# A helical minibinder on a DUF433 domain-containing protein

The surface this binder covers on its target, a DUF433 domain-containing protein from Chloroflexota, spans several helices, a short strand and neighbouring loops. It offers nonpolar side chains, exposed backbone and scattered charges.

Target sequence: MSAPAIAGYRYITSVPEISGGRPIIRGTRTPVKTIVGYYKMGLSVEEILEGLPHLTPAQVYEALSYYHDHQAEIERDIEESRVERLIERYGLEVTADGRIVAQEDRES

Starting binder, 83 residues: MSEKEKEQRAREIVAELAQLIVEGPELAKGATKKEVMKIIKAVMKRIEEGGKELKELGVSPEPVLDAAVLEIIRALLEYKAYQ

Modelled complex:
Amino acid sequence: MSAPAIAGYRYITSVPEISGGRPIIRGTRTPVKTIVGYYKMGLSVEEILEGLPHLTPAQVYEALSYYHDHQAEIERDIEESRVERLIERYGLEVTADGRIVAQEDRES
Amino acid sequence: MSEKEKEQRAREIVAELAQLIVEGPELAKGATKKEVMKIIKAVMKRIEEGGKELKELGVSPEPVLDAAVLEIIRALLEYKAYQ
Repeated sequence: MSAPAIAGYRYITSVPEISGGRPIIRGTRTPVKTIVGYYKMGLSVEEILEGLPHLTPAQVYEALSYYHDHQAEIERDIEESRVERLIERYGLEVTADGRIVAQEDRES
Repeated sequence: MSEKEKEQRAREIVAELAQLIVEGPELAKGATKKEVMKIIKAVMKRIEEGGKELKELGVSPEPVLDAAVLEIIRALLEYKAYQ
């Protein structure tokens, strides 16, 4: 059984244990930001469904509708999901040859 | 394990997983569709294992999992656009 949908939506919910409570498709673990990521890369709804075949067109269209009503929120979620943000968040370094490393902190 | 040691270990795990995320698509260039899917499957398995280790250290694995999903989507799009 899935969590209750967000008011005004049939298919969008949040569950604290999934995606940090960010909006997901109800009854799945698929975040709205994932669907929006495909959309922003220029994929059609049909192409999105090929990549996420567990979804229906209605779920995809409603996620996009949610995005347009909550653009700043979803775009922040997408930006915070980039690997560069992991590097910044955890104080990691990228060496000259492209390796990602966690240097020990010698000064507090 | 001390709190300082847990934090350093978590940073080391995230660095390893971040490296896998950025290397996966590069390793897939020029590969057959079957080889690409095998690489993605192996990368995701290691990321899931690292996520469990992070959770045991009290660190949420969700930021790493989110990044992996987005980068895998990017890799698949590059494969489809090959030609």

All structures here are model-generated, and every effect on binding is predicted from them, not measured. Each mutant carries one or more swaps in the binder and is compared with the parent sequence, the best design so far.

## Helix 1 and the adjoining face of helix 3

Problem: What follows from swapping Val14 to Ile and Arg74 to Glu?

Solution: This mutant is predicted to bind worse. Ile14 rests against target Tyr90, as valine does. Arg74 only grazes target Met41, while Glu74 forms a salt bridge with target Arg82, so the contacts do not explain the decline.

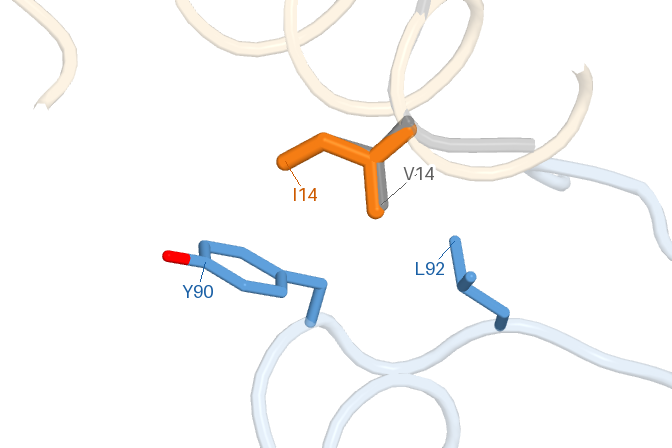
Val14 to Ile near target Tyr90 and Leu92, with the old binder overlaid on the new pose, the old side chain gray, the new one orange and target residues blue. The close-ups each come from a single predicted structure, whose polar contacts are dashed; the text follows the consensus of the predictions, so the two can differ.

Problem: How does Gln19 to Ser fare?

Solution: Predicted binding is about the same. Both polar side chains hydrogen-bond to the backbone of target Ile100, which may make them interchangeable. Binder Lys4 also gains a salt bridge with target Asp105.

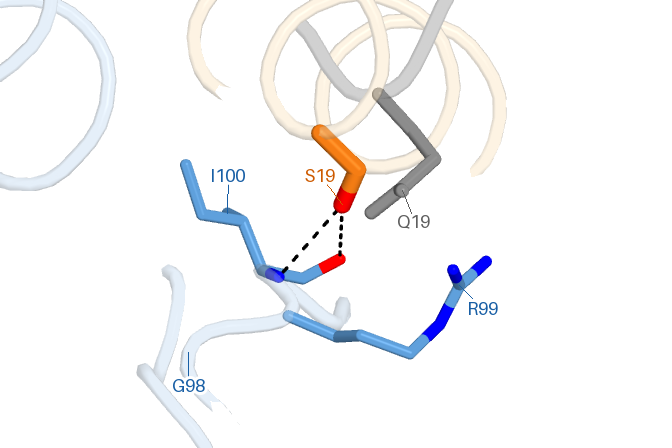
Gln19 to Ser beside target Gly98, Arg99 and Ile100.

Problem: What does Val14 to Ile do alone?

Solution: Expected affinity hardly moves. Contact with target Tyr90 persists, and binder Ala67 picks up target Val83. This points to Glu74 as the liability in the first mutant.

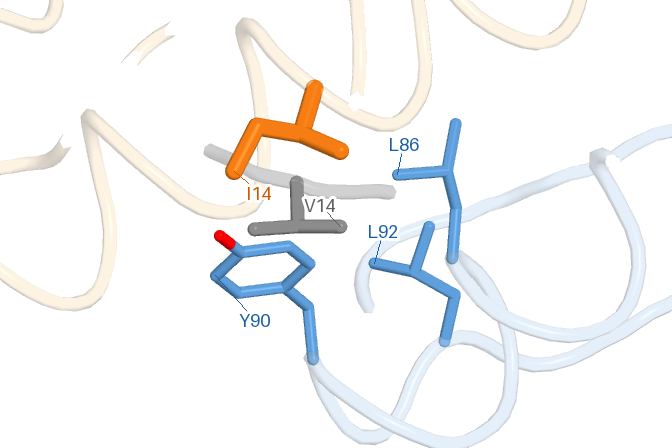
Val14 to Ile among target Leu86, Tyr90 and Leu92.

Problem: What if Val14 to Ile accompanies Ala18 to Leu?

Solution: The pair is expected to enhance affinity, and both swaps enter the parent sequence. Ile14 stays against target Tyr90. Where Ala18 meets target Ile100, Leu18 reaches target Val83 and Leu86. Since Ile14 alone is neutral, leucine probably supplies the gain by covering this nonpolar patch more fully. Elsewhere, binder Glu12 loses a like-charge approach to target Glu104, and binder Glu62 its hydrogen bond to the backbone of target Ser19.

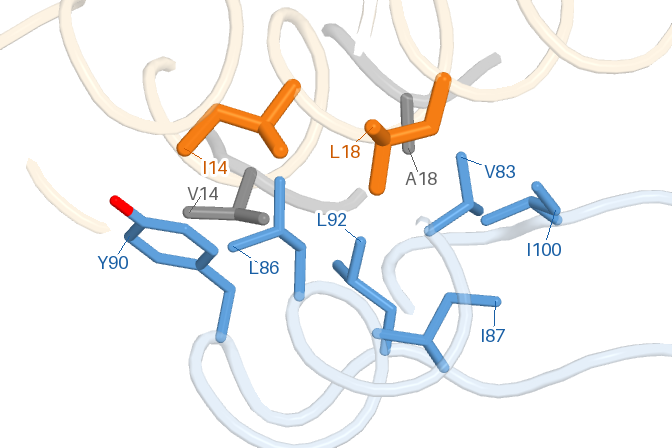
Ala18 to Leu and Val14 to Ile with target Val83, Leu86, Tyr90 and Ile100.

Problem: How do Ala67 to Lys and Glu71 to Asp perform together?

Solution: They are expected to reduce affinity. Ala67 skims target Ser81 and Leu86, whereas Lys67 presses against target Arg82, Val83 and Leu86. Position 71 remains marginal, and binder Leu18 loses target Val83. A long side chain at 67 may crowd this patch, though neither swap is tested alone.

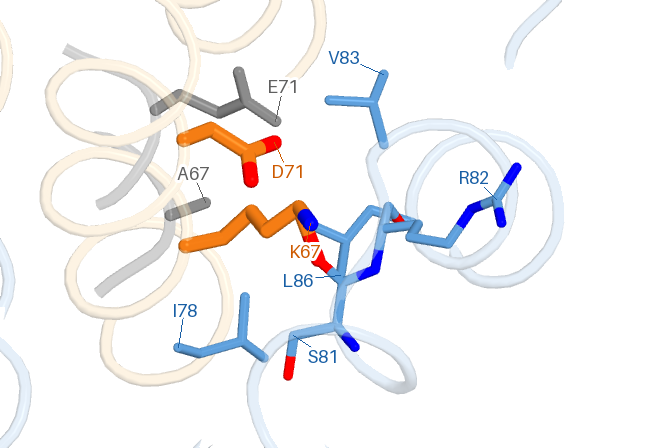
Ala67 to Lys and Glu71 to Asp near target Ser81, Arg82, Val83 and Leu86.

## The target's strand and loops, and the binder's tail

Problem: What comes of Arg11 to Met with Leu70 to Ile?

Solution: The combination is predicted to bind worse. Met11 lies against target Tyr90 but lacks arginine's hydrogen bonds to the backbone of target Tyr90, Gly91 and Gln103. Ile70 firms up a faint contact with target Ile78, while binder Gln8 shifts from target Ala102 and Glu104 to Gln103. The decline cannot be assigned to either swap, or to the missing bonds.

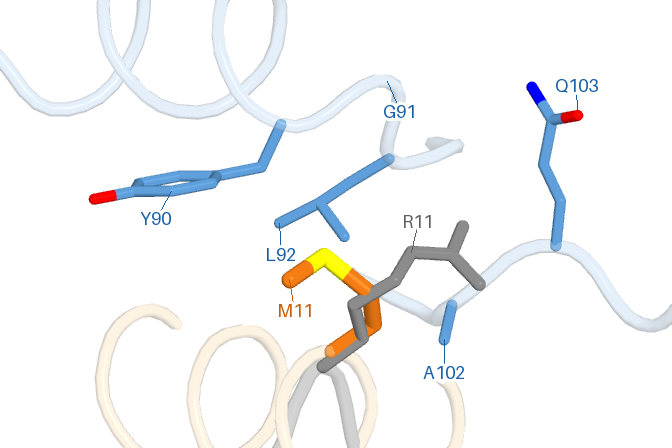
Arg11 to Met beside target Tyr90, Gly91, Ala102 and Gln103.

Problem: What is the effect of Glu12 to Met?

Solution: Modelled affinity stays level. Methionine settles against target Ala102, which glutamate only brushes, and binder Glu62 regains its bond to target Ser19. The added nonpolar contact may be too small to matter.

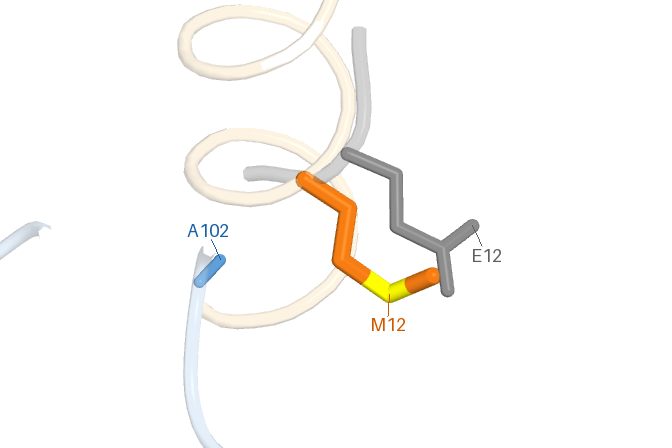
Glu12 to Met next to target Ala102.

Problem: How does Tyr82 to Ser compare?

Solution: It is predicted to bind about as well. Neither side chain, near the binder's C terminus, holds a lasting contact with the target.

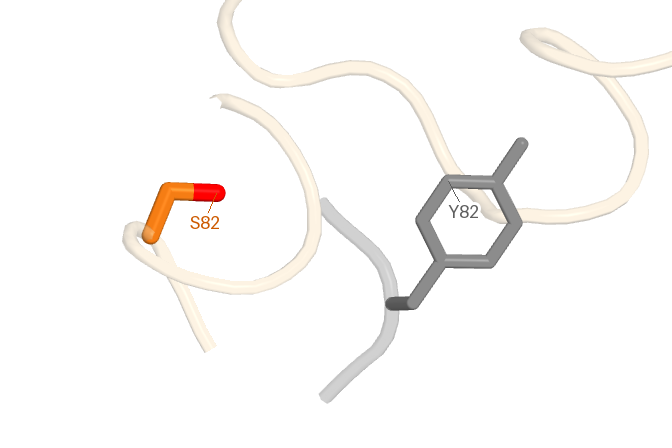
Tyr82 to Ser, old binder overlaid on the new pose, with no target residue close enough to draw.

Problem: What happens with Ala67 to Tyr and Tyr82 to Ile?

Solution: These swaps are expected to reduce affinity. Tyr67 replaces alanine's light touch with fuller contact on target Val83 and Leu86, while binder position 82 stays unengaged. Both mutants that enlarge position 67 fare worse, suggesting limited room, although each carries a second swap.

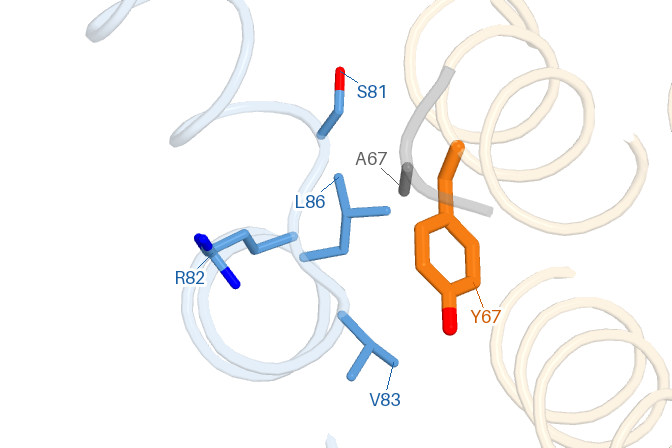
Ala67 to Tyr with target Ser81, Arg82, Val83 and Leu86.

Problem: What do Gln8 to Ser and Gln19 to Glu bring?

Solution: The mutant is predicted to bind worse. Ser8 gives up glutamine's hydrogen bond to the backbone of target Ala102 and its contact with target Glu104. Binder Arg11 also slips off target Ala102. Glu19 keeps the bond to target Ile100 and adds a salt bridge with target Arg99. The losses may outweigh that bridge, but the swaps are not separated.

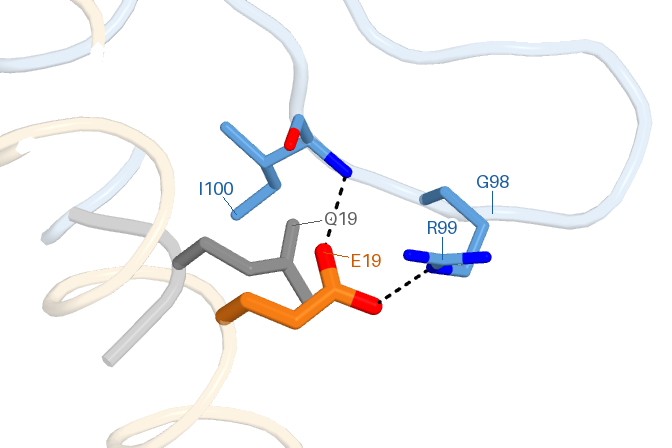
Gln19 to Glu beside target Gly98, Arg99 and Ile100.

Problem: What about Tyr82 to Asn?

Solution: No real change in affinity is predicted. Like tyrosine and serine, asparagine finds no steady partner on the target.

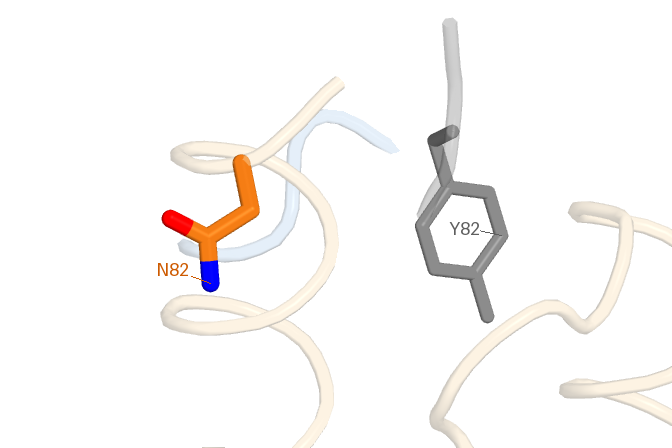
Tyr82 to Asn, old binder overlaid on the new pose, with no target residue in drawing range.

## Helix 3 against the target's helices

Problem: What results from Ile73 to His?

Solution: Predicted binding is similar. Isoleucine touches target Thr34, Tyr38 and Met41, whereas histidine concentrates on Tyr38 and hydrogen-bonds to it. The polar bond may offset the lost nonpolar contact.

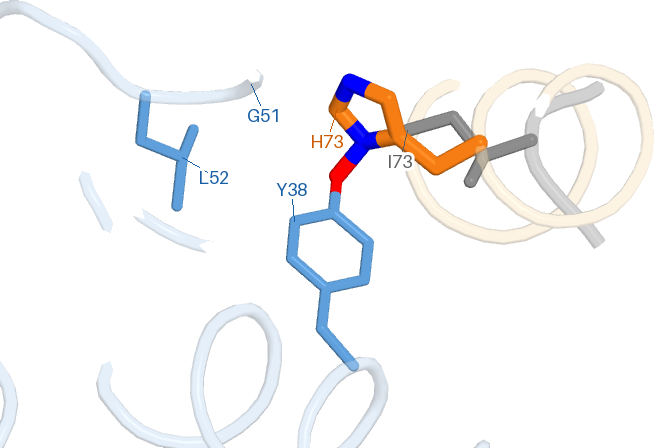
Ile73 to His near target Tyr38, Gly51 and Leu52, old binder overlaid on the new pose.

Problem: How does Leu70 to Met fare?

Solution: Expected affinity is essentially unchanged. Flexible methionine leans on target Lys33 and Ile78, which leucine only skims, but the closer fit brings no evident benefit.

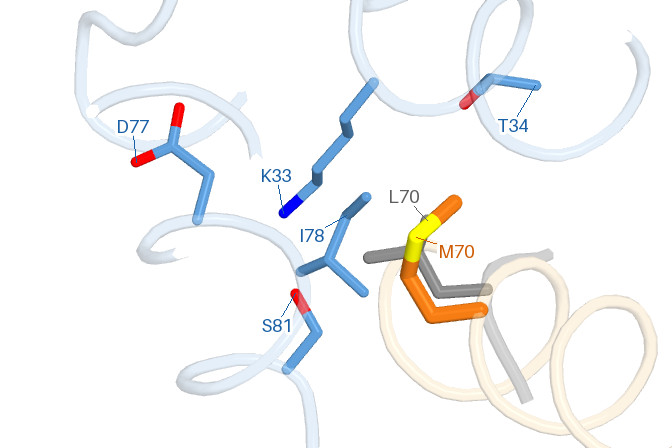
Leu70 to Met among target Lys33, Thr34, Ile78 and Ser81.

Problem: What does Val64 to Leu do?

Solution: This mutant is predicted to bind far better and becomes the parent sequence. Both side chains merely graze target Leu86, so local contacts do not explain the gain. On helix 2, however, binder Lys33 now lies against target Met41 and Leu43 and hydrogen-bonds to the backbone of target Gly42. The larger leucine may alter how the binder's helices sit.

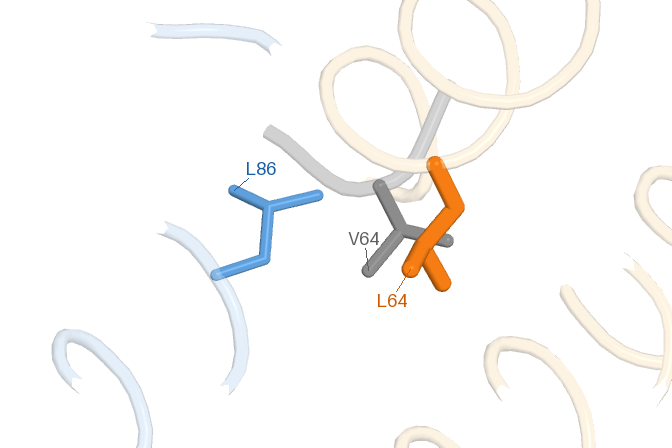
Val64 to Leu next to target Leu86.

## Helix 2 and the edges of the interface

Problem: What follows from swapping binder Lys33 to Glu?

Solution: The swap is expected to reduce affinity greatly. Glutamate keeps none of lysine's contacts with target Met41, Gly42 and Leu43, nor its salt bridge with target Glu47. Binder Val22, Val36 and Met37 also lose target Ile100, Met41 and Tyr38, respectively. A shorter, negative side chain plausibly loosens this whole edge.

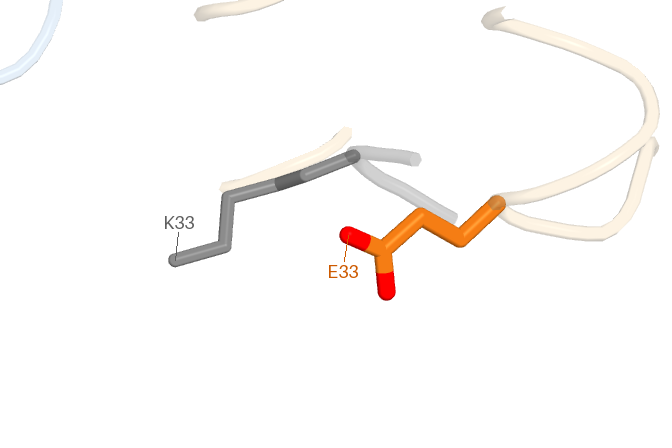
Binder Lys33 to Glu, old binder overlaid on the new pose, with no target residue near enough to draw.

Problem: What is the effect of Arg11 to Gly?

Solution: Computed affinity holds roughly steady. Glycine only brushes target Leu92 and Ala102, arginine's bonds to the target backbone vanish, and binder Gln8 loses its bond to target Ala102. These bonds therefore seem dispensable, and their loss alone is unlikely to explain the Met11 or Ser8 mutants.

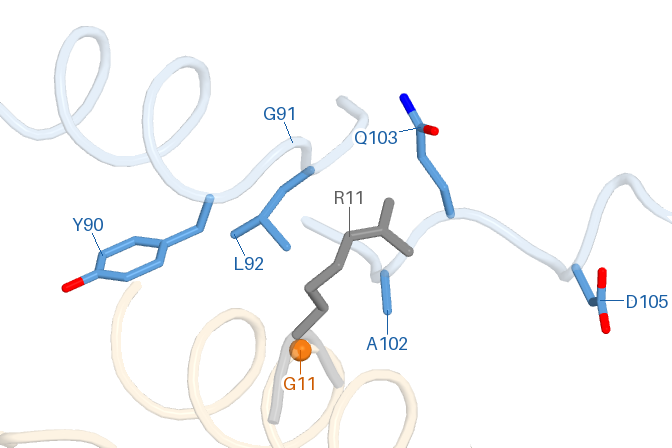
Arg11 to Gly with target Tyr90, Gly91, Leu92, Ala102 and Gln103.

Problem: How does Pro25 to Met compare?

Solution: It is expected to enhance affinity greatly and joins the parent sequence. Proline has no lasting target contact, and methionine just reaches target Val83. The contacts do not explain the gain, and some disappear, including the salt bridge from binder Lys33 to target Glu47. Proline lacks a backbone NH, so replacing it may steady helix 1.

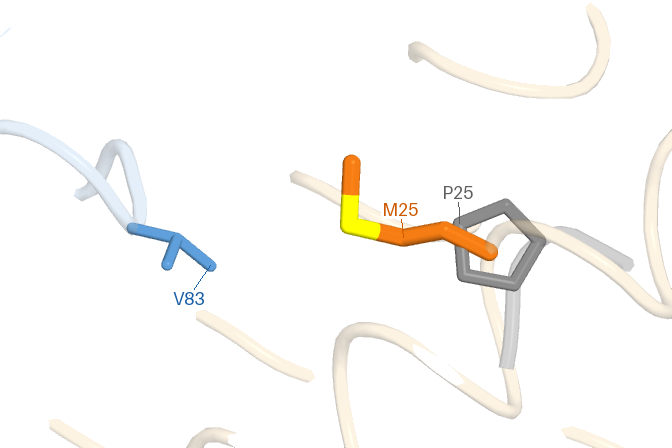
Pro25 to Met near target Val83.

Problem: What happens with Glu62 to Asp?

Solution: The mutant is predicted to bind about equally well, and the parent sequence stays. Either acid forms a salt bridge with target Arg29, so length seems to matter little.

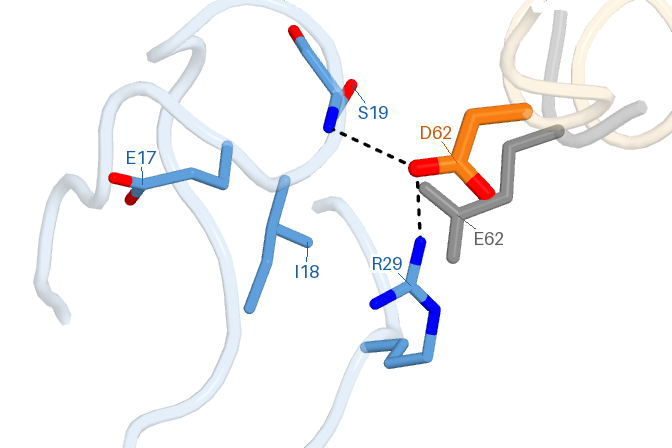
Glu62 to Asp beside target Glu17, Ile18, Ser19 and Arg29.

## The whole interface

The best design carries Val14 to Ile, Ala18 to Leu, Pro25 to Met and Val64 to Leu, and is predicted to bind far better than the start.

Final binder: MSEKEKEQRAREIIAELLQLIVEGMELAKGATKKEVMKIIKAVMKRIEEGGKELKELGVSPEPLLDAAVLEIIRALLEYKAYQ

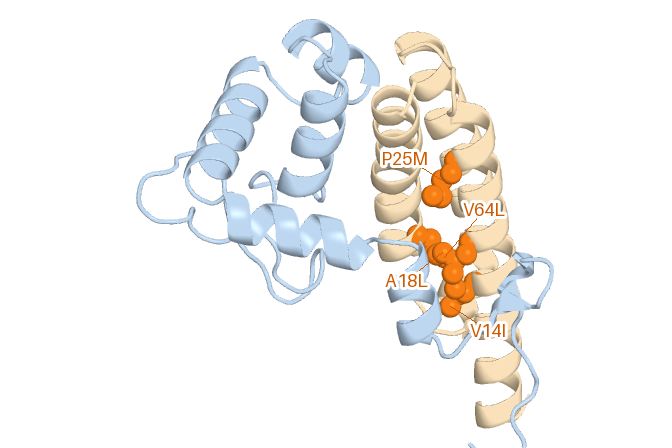
The final complex, target pale blue and binder pale orange, with side chains that differ from the start as orange spheres.

On binder helix 1, the predictions favor a nonpolar face: valine or isoleucine at 14 against target Tyr90, and leucine at 18 against target Val83 and Leu86. Glutamine or serine at 19 can bond to the target's strand. Methionine at binder position 25 and leucine at 64 give the largest predicted gains, apparently indirectly.

On helix 2, they favor binder Lys33, whose long, positively tipped side chain follows target Met41, Gly42 and Leu43. On helix 3, binder Glu62 and Asp66 pair with target Arg29 and Lys33, while binder Val69, Leu70 and Ile73 cover the target's helices. Binder positions 11, 12, 70, 73 and 82 tolerate the single swaps tried.

The predictions argue most strongly against glutamate at binder position 33 and, on the evidence of paired swaps, against glutamate at 74 and large side chains at 67. An extra salt bridge or a closer contact does not by itself ensure better predicted binding.